A tryptophan lies exposed on one helix of the target, amid a patch rich in lysine and arginine. The target is a group II intron maturase-specific domain-containing protein from Desulfobacter, possibly a single domain of it.

Target sequence: MRRSPRSGKWYPHTEPSKRSVERIKATVKRLTHRRRTPISVPNLIDEINYAIQGWSAYFHYKHSTKVLARVKWFTEERVRKHLCVRHKVRTRTNGYKRFSTDFLYNKLYLYRIPTYAKWKRA

Starting binder: MSEELRELLDDLDDVYDDMEILLMAMERSIKKYIENGGSDSEETKEFFADMDFYDEEFEEKLAEFERLKEEFERAKQ

The predicted pose of the binder on its target:
Amino acid sequence: MRRSPRSGKWYPHTEPSKRSVERIKATVKRLTHRRRTPISVPNLIDEINYAIQGWSAYFHYKHSTKVLARVKWFTEERVRKHLCVRHKVRTRTNGYKRFSTDFLYNKLYLYRIPTYAKWKRA
Amino acid sequence: MSEELRELLDDLDDVYDDMEILLMAMERSIKKYIENGGSDSEETKEFFADMDFYDEEFEEKLAEFERLKEEFERAKQ
Repeated sequence: MRRSPRSGKWYPHTEPSKRSVERIKATVKRLTHRRRTPISVPNLIDEINYAIQGWSAYFHYKHSTKVLARVKWFTEERVRKHLCVRHKVRTRTNGYKRFSTDFLYNKLYLYRIPTYAKWKRA
Repeated sequence: MSEELRELLDDLDDVYDDMEILLMAMERSIKKYIENGGSDSEETKEFFADMDFYDEEFEEKLAEFERLKEEFERAKQ
């Protein structure tokens, strides 16, 4: 269980490197920056989806579940925070109430990064 | 205020947002661990491994915050 990027060349299952995770988080961070509130929400979500779909398609869920879940959650929280700033929602409680996880995925159509929680997918 | 200084303040705010998100991740992990009773040795190992991971990331963000703060002070002179 050693962190060996060269081992990824041998495996049919590729794990995200630390640098790859930092780059996708930086992309999500840039897209959800406070100064991007003039961008329409549908266009913002499209940009985020393009980035995280492209990033996540490279990795197998079995060997990357924790890392994928961390990026998934980071994306959810950045999007929620951006929406809260945009709509002047001042408390965390009201942010979760108005922009729930279900709202992000089922009303805004945020891409669901696949993780190892299969009973949630059903 | 100059555009350079405003951009640095925006970047500081953005790093603060990341730090807030990390603290929320830690809070969530703590609450889940307490709620589950914390008796499962695998759950306990997972919990402390997660806390170590978040602590390391927080230190990285704090260092970034300090670098931006120094840059702001230099630009203000």

The binder is a 77-residue minibinder that meets this patch with two helices. All structures and outcomes here come from computed predictions, with no affinity measured. Each trial is compared with the parent sequence, the best design up to that point, and a replacement is carried forward only if it improves on that parent.

Problem: Binder D17, on the first helix, forms a salt bridge with target R34 and rests against K81. If D17G goes into the binder, is the predicted complex more or less stable?

Solution: Much less stable, and no reliable pose emerges. Glycine probably costs both the side-chain contacts and some helix stability.

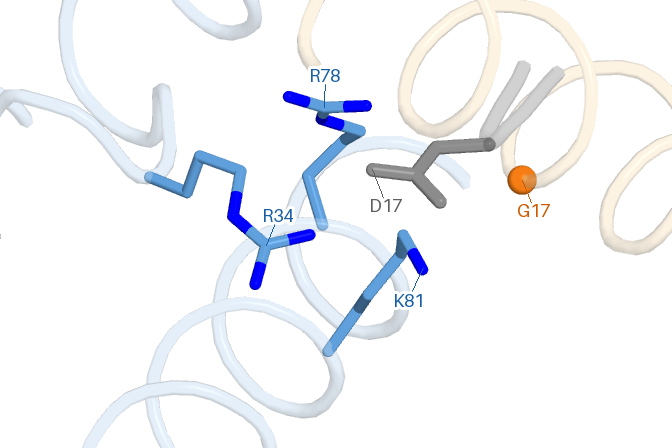
D17G beside target R34, R78 and K81, with the old side chain gray, the new one orange and target residues blue. In every panel, a dashed line is a polar contact in that particular model; the description keeps to bonds found in a majority of the models.

Problem: Binder R28, farther along that helix, lies against the target's tryptophan, W73. Does R28M hurt the modelled grip?

Solution: Yes, severely, and the binder's placement becomes uncertain. Arginine can lay its flat, positive end on an aromatic ring, an attraction methionine presumably cannot match.

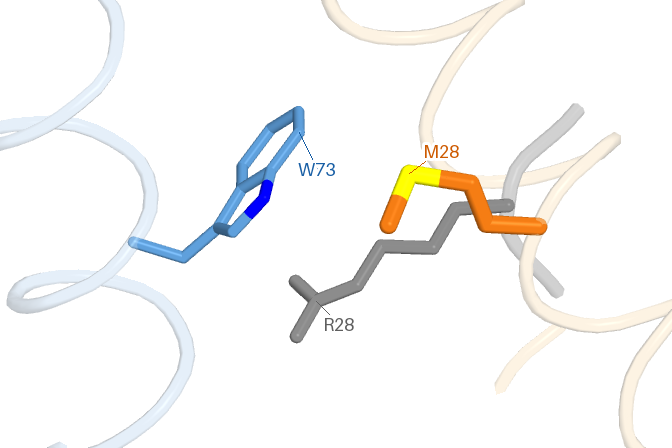
R28M beside target W73.

Problem: Binder I21, on the first helix, nestles among target W73, E77 and R78. What does I21V do to the predicted interaction?

Solution: It loosens it. There is no dependable pose to inspect, but valine may give up contact while offering nothing in return.

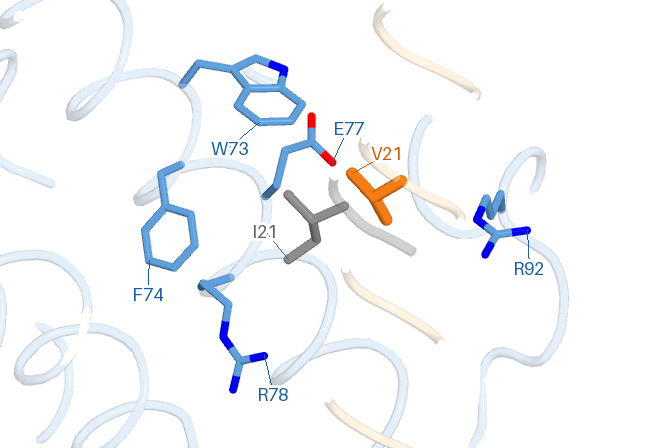
I21V with target W73, F74, E77, R78 and R92.

Problem: Binder D14, two turns earlier, touches target K29 and H33 and makes salt bridges with K29 and R78. With D14Y, is the computed complex more or less stable?

Solution: Far less stable, with no clear binding arrangement. A bulky, neutral ring likely suits the lysine and arginine poorly.

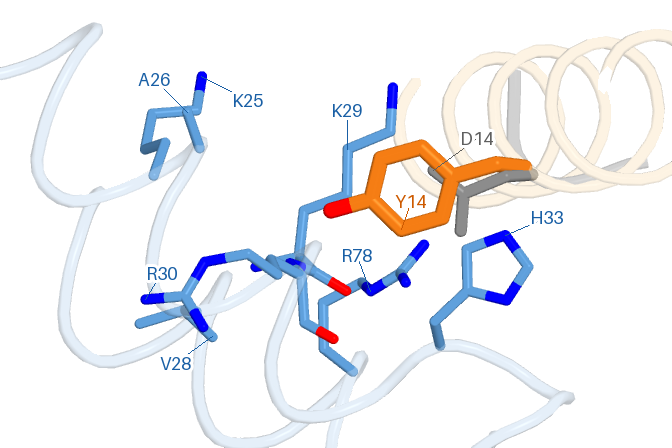
D14Y overlaid on the parent pose, near target K29, H33 and R78.

Problem: Return to binder I21 and its contacts with target W73, E77 and R78. Is I21P expected to hurt the grip?

Solution: Yes, predicted binding weakens. Proline still touches target W73 and E77 and trades R78 for R92. Nearby salt bridges rearrange, with binder E20 losing target K81 and binder D14 gaining it. Proline lacks the backbone hydrogen that a helix relies on, so strain is a plausible cause.

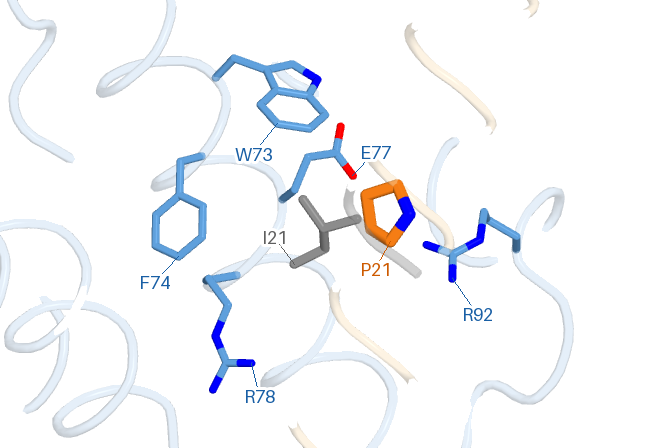
I21P with target W73, F74, E77, R78 and R92.

Problem: Binder M24, on the first helix, fits against target W73, R92 and Y96. What does M24F do to the modelled interaction?

Solution: It loosens the interaction, and the pose cannot be trusted. A rigid ring may not fit where flexible methionine does, despite the aromatic neighbors.

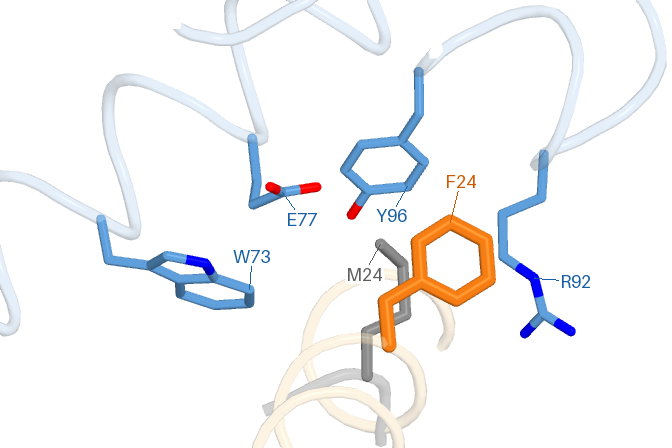
M24F with target W73, E77, R92 and Y96.

Problem: Binder D18, midway along the first helix, pairs with target K29 and R78 and touches F74. If D18I goes in, is the predicted complex more or less stable?

Solution: Much less stable, and the pose is unresolved. Any nonpolar contact isoleucine offers apparently cannot repay the lost charge pairing.

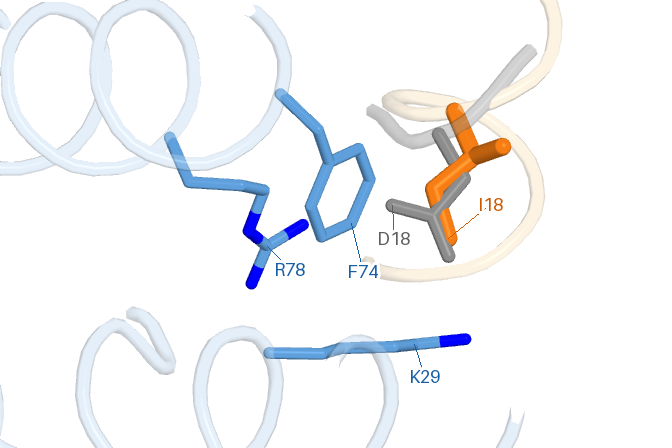
D18I overlaid on the parent pose, near target K29, F74 and R78.

Problem: Consider binder D17 again, bridged to target R34 and resting on K81. Does D17W hurt the computed grip?

Solution: No, it improves it. The tryptophan spreads across target R34, R78, K81, H82 and V85, while binder D13 picks up a salt bridge to R34. Broad packing probably outweighs the lost charge, a compensation glycine cannot offer. D17W joins the parent sequence.

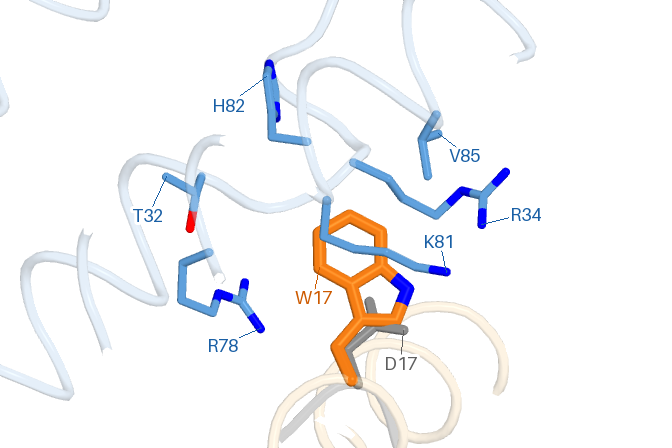
D17W with target R34, R78, K81, H82 and V85.

Problem: Binder D13, a turn before W17, now pairs with target R34. What does D13L do to the predicted interaction?

Solution: It loosens it. Leucine finds no lasting partner, and hydrogen bonds from binder D11 to target H33 and from binder D14 to target K29 disappear. This position seems to contribute through charge pairing.

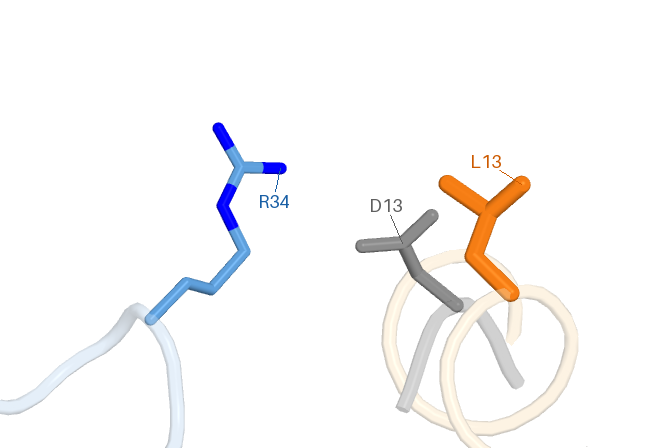
D13L beside target R34.

Problem: Binder I21 still sits against target W73, E77 and R78. With I21T, is the modelled complex more or less stable?

Solution: More stable. Threonine keeps contact with target W73 and E77 and adds a hydrogen bond to R92. Binder W17 gains a hydrogen bond to the backbone of target E77, and binder D13 pairs with target K81, though some contacts with K29 and H33 fade. Threonine is about the size of valine, so its hydroxyl may be the difference, although the valine trial lacks W17. I21T is carried forward.

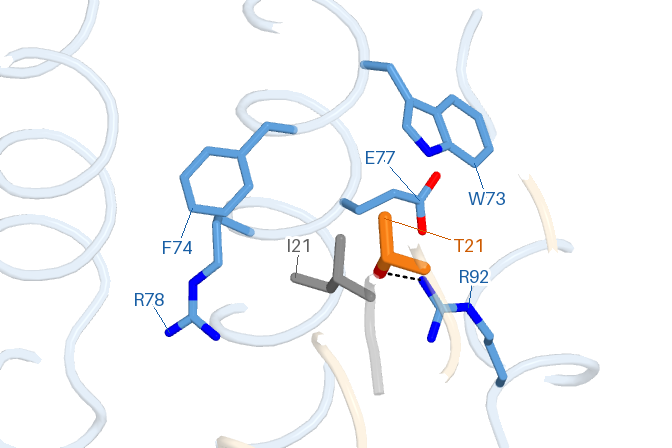
I21T with target W73, F74, E77, R78 and R92.

Problem: With W17 and T21 in place, binder M24 continues to touch target W73, R92 and Y96. Does M24F hurt the predicted grip in this setting?

Solution: Yes, greatly. The binder shifts, the phenylalanine only grazes target Y96, and binder W17 and D18 lose their bonds to target E77 and K29, respectively. Poor results in two backgrounds suggest that the ring's shape does not suit this spot.

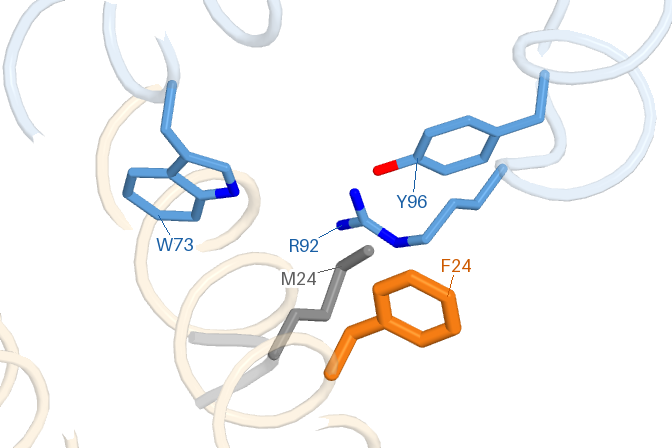
M24F with target W73, R92 and Y96.

Problem: Binder R28 remains against target W73. What does R28A do to the computed interaction?

Solution: It loosens it sharply. Alanine makes no consistent contact, and binder D50 stops resting against target K66. A methyl group is probably too short to cover the tryptophan.

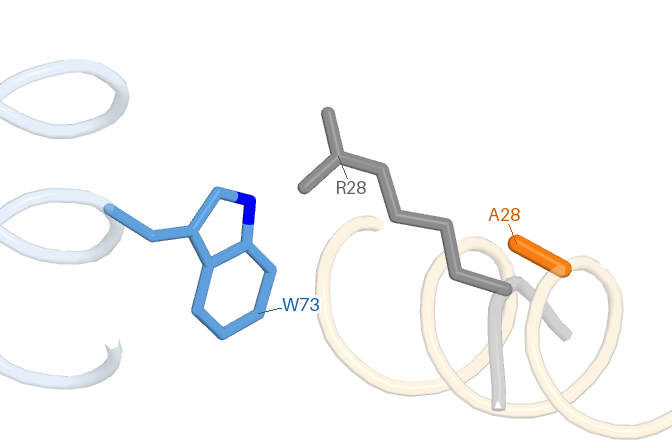
R28A beside target W73.

Problem: R28E reverses the charge of that same binder neighbor of target W73. Is the predicted complex more or less stable?

Solution: Far less stable. Glutamate does not engage the target, the binder moves, and binder M24 loses target W73 as well. Salt bridges to target K18 and K29 also break. Even on this positive surface, the tryptophan appears to prefer arginine.

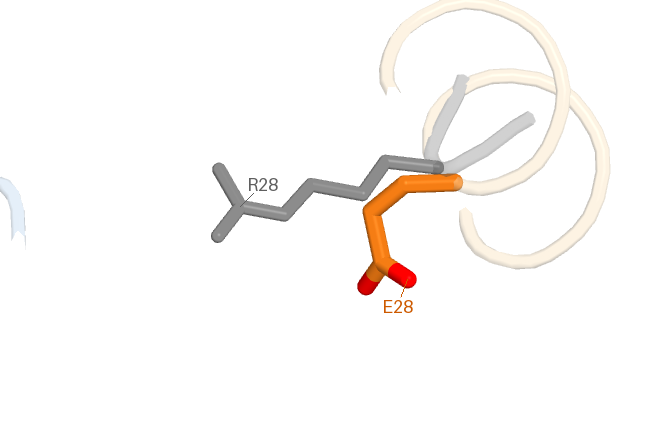
R28E with the parent binder overlaid on the new pose and no target residue near enough to draw.

Problem: Binder E20, on the first helix, now makes a salt bridge with target R92. Does E20G hurt the modelled grip?

Solution: Yes, it weakens it. Glycine hardly reaches target R92. The missing charge pair is the likely cost, perhaps along with a floppier helix.

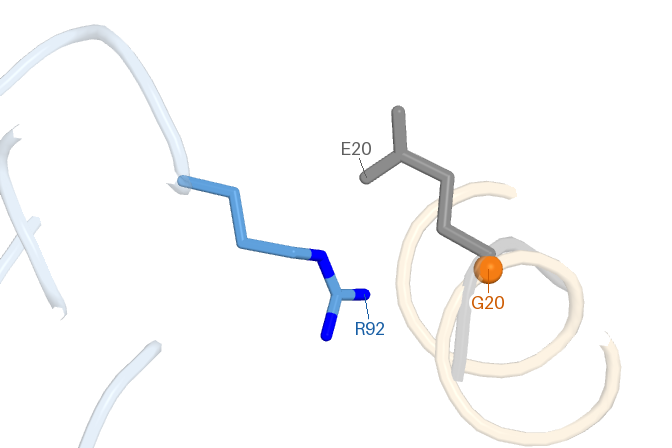
E20G beside target R92.

Problem: Binder D10, early in the first helix, now lies against the target's loop residue R34 and forms a salt bridge with it. What does D10Q do to the predicted interaction?

Solution: It tightens it. Glutamine stays against target R34 and hydrogen-bonds to it. Binder E7 and D11 gain salt bridges to that arginine, while binder D13 gives up its own. The benefit may come from this wider network around the loop. D10Q enters the parent sequence.

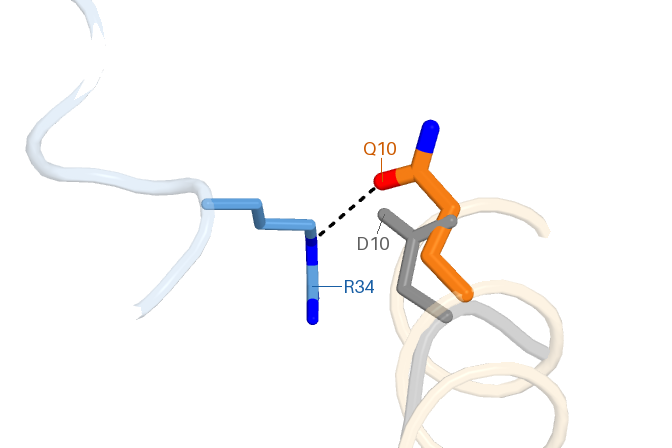
D10Q beside target R34.

Problem: Binder F48, on the second helix, has no persistent contact with the target. With F48L, is the computed complex more or less stable?

Solution: About equally stable. Leucine also stays out of the interface, which probably explains the indifference. The parent sequence keeps F48.

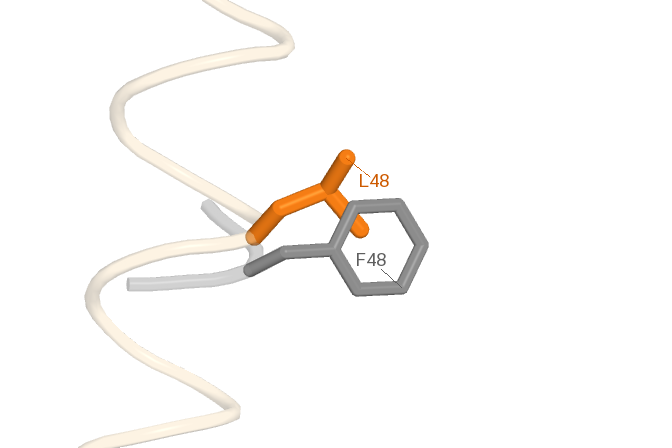
F48L, with no target residue near enough to draw.

Problem: Binder D13 now has target K81 as its salt-bridge partner. Does D13E hurt the predicted grip?

Solution: Yes, severely. Glutamate holds no partner, binder D14 loses its bridge to target K29, and binder W17 comes away from target E77. A few new contacts form, including binder D14 with target K81. Since the charge is unchanged, side-chain length seems to matter, though the contacts do not show why one extra carbon disturbs so much.

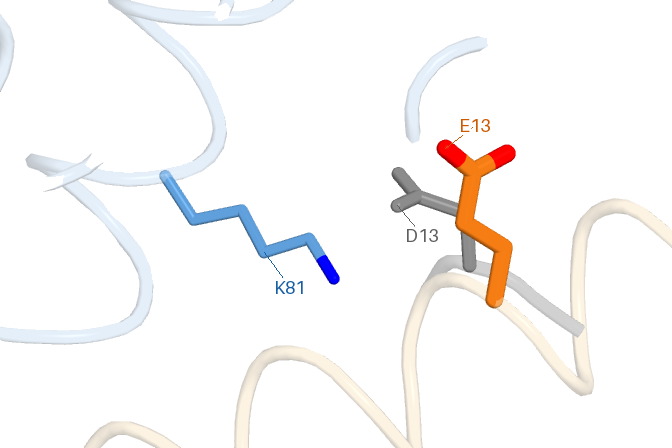
D13E beside target K81.

The best design overall carries D10Q, D17W and I21T. It is predicted to bind far better than the starting binder, and its interface is modelled with confidence.

Final binder: MSEELRELLQDLDDVYWDMETLLMAMERSIKKYIENGGSDSEETKEFFADMDFYDEEFEEKLAEFERLKEEFERAKQ

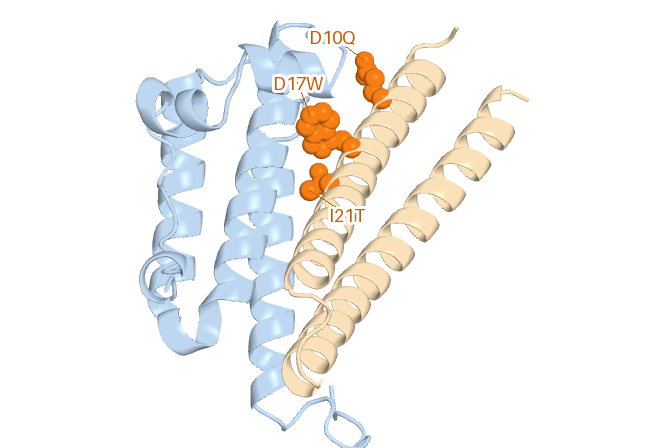
The final complex, with the target pale blue, the binder pale orange and the side chains changed from the start as orange spheres.

The predictions favor a binder whose first helix combines well-placed acids with close packing. Binder positions 13, 14 and 18 favor aspartate, the first facing target K81 and the other two K29 and R78, while binder E20 pairs with target R92. Glutamine at position 10, alongside binder E7 and D11, holds the target's loop at R34. Position 17 favors a broad tryptophan, and position 21 a threonine that can both pack and hydrogen-bond. Around target W73, the preferred binder residues are flexible M24 and long, positive R28. On the second helix, binder E46, D50, E56 and E57 meet target K66, R70, K18 and K25, although no trial tests them.

The predictions argue against glycine or proline in the contacting helix, phenylalanine at position 24, and methionine, alanine or glutamate at position 28. They also disfavor trading the aspartates at 13, 14 and 18 for largely nonpolar side chains, and at position 13 even for a longer acid.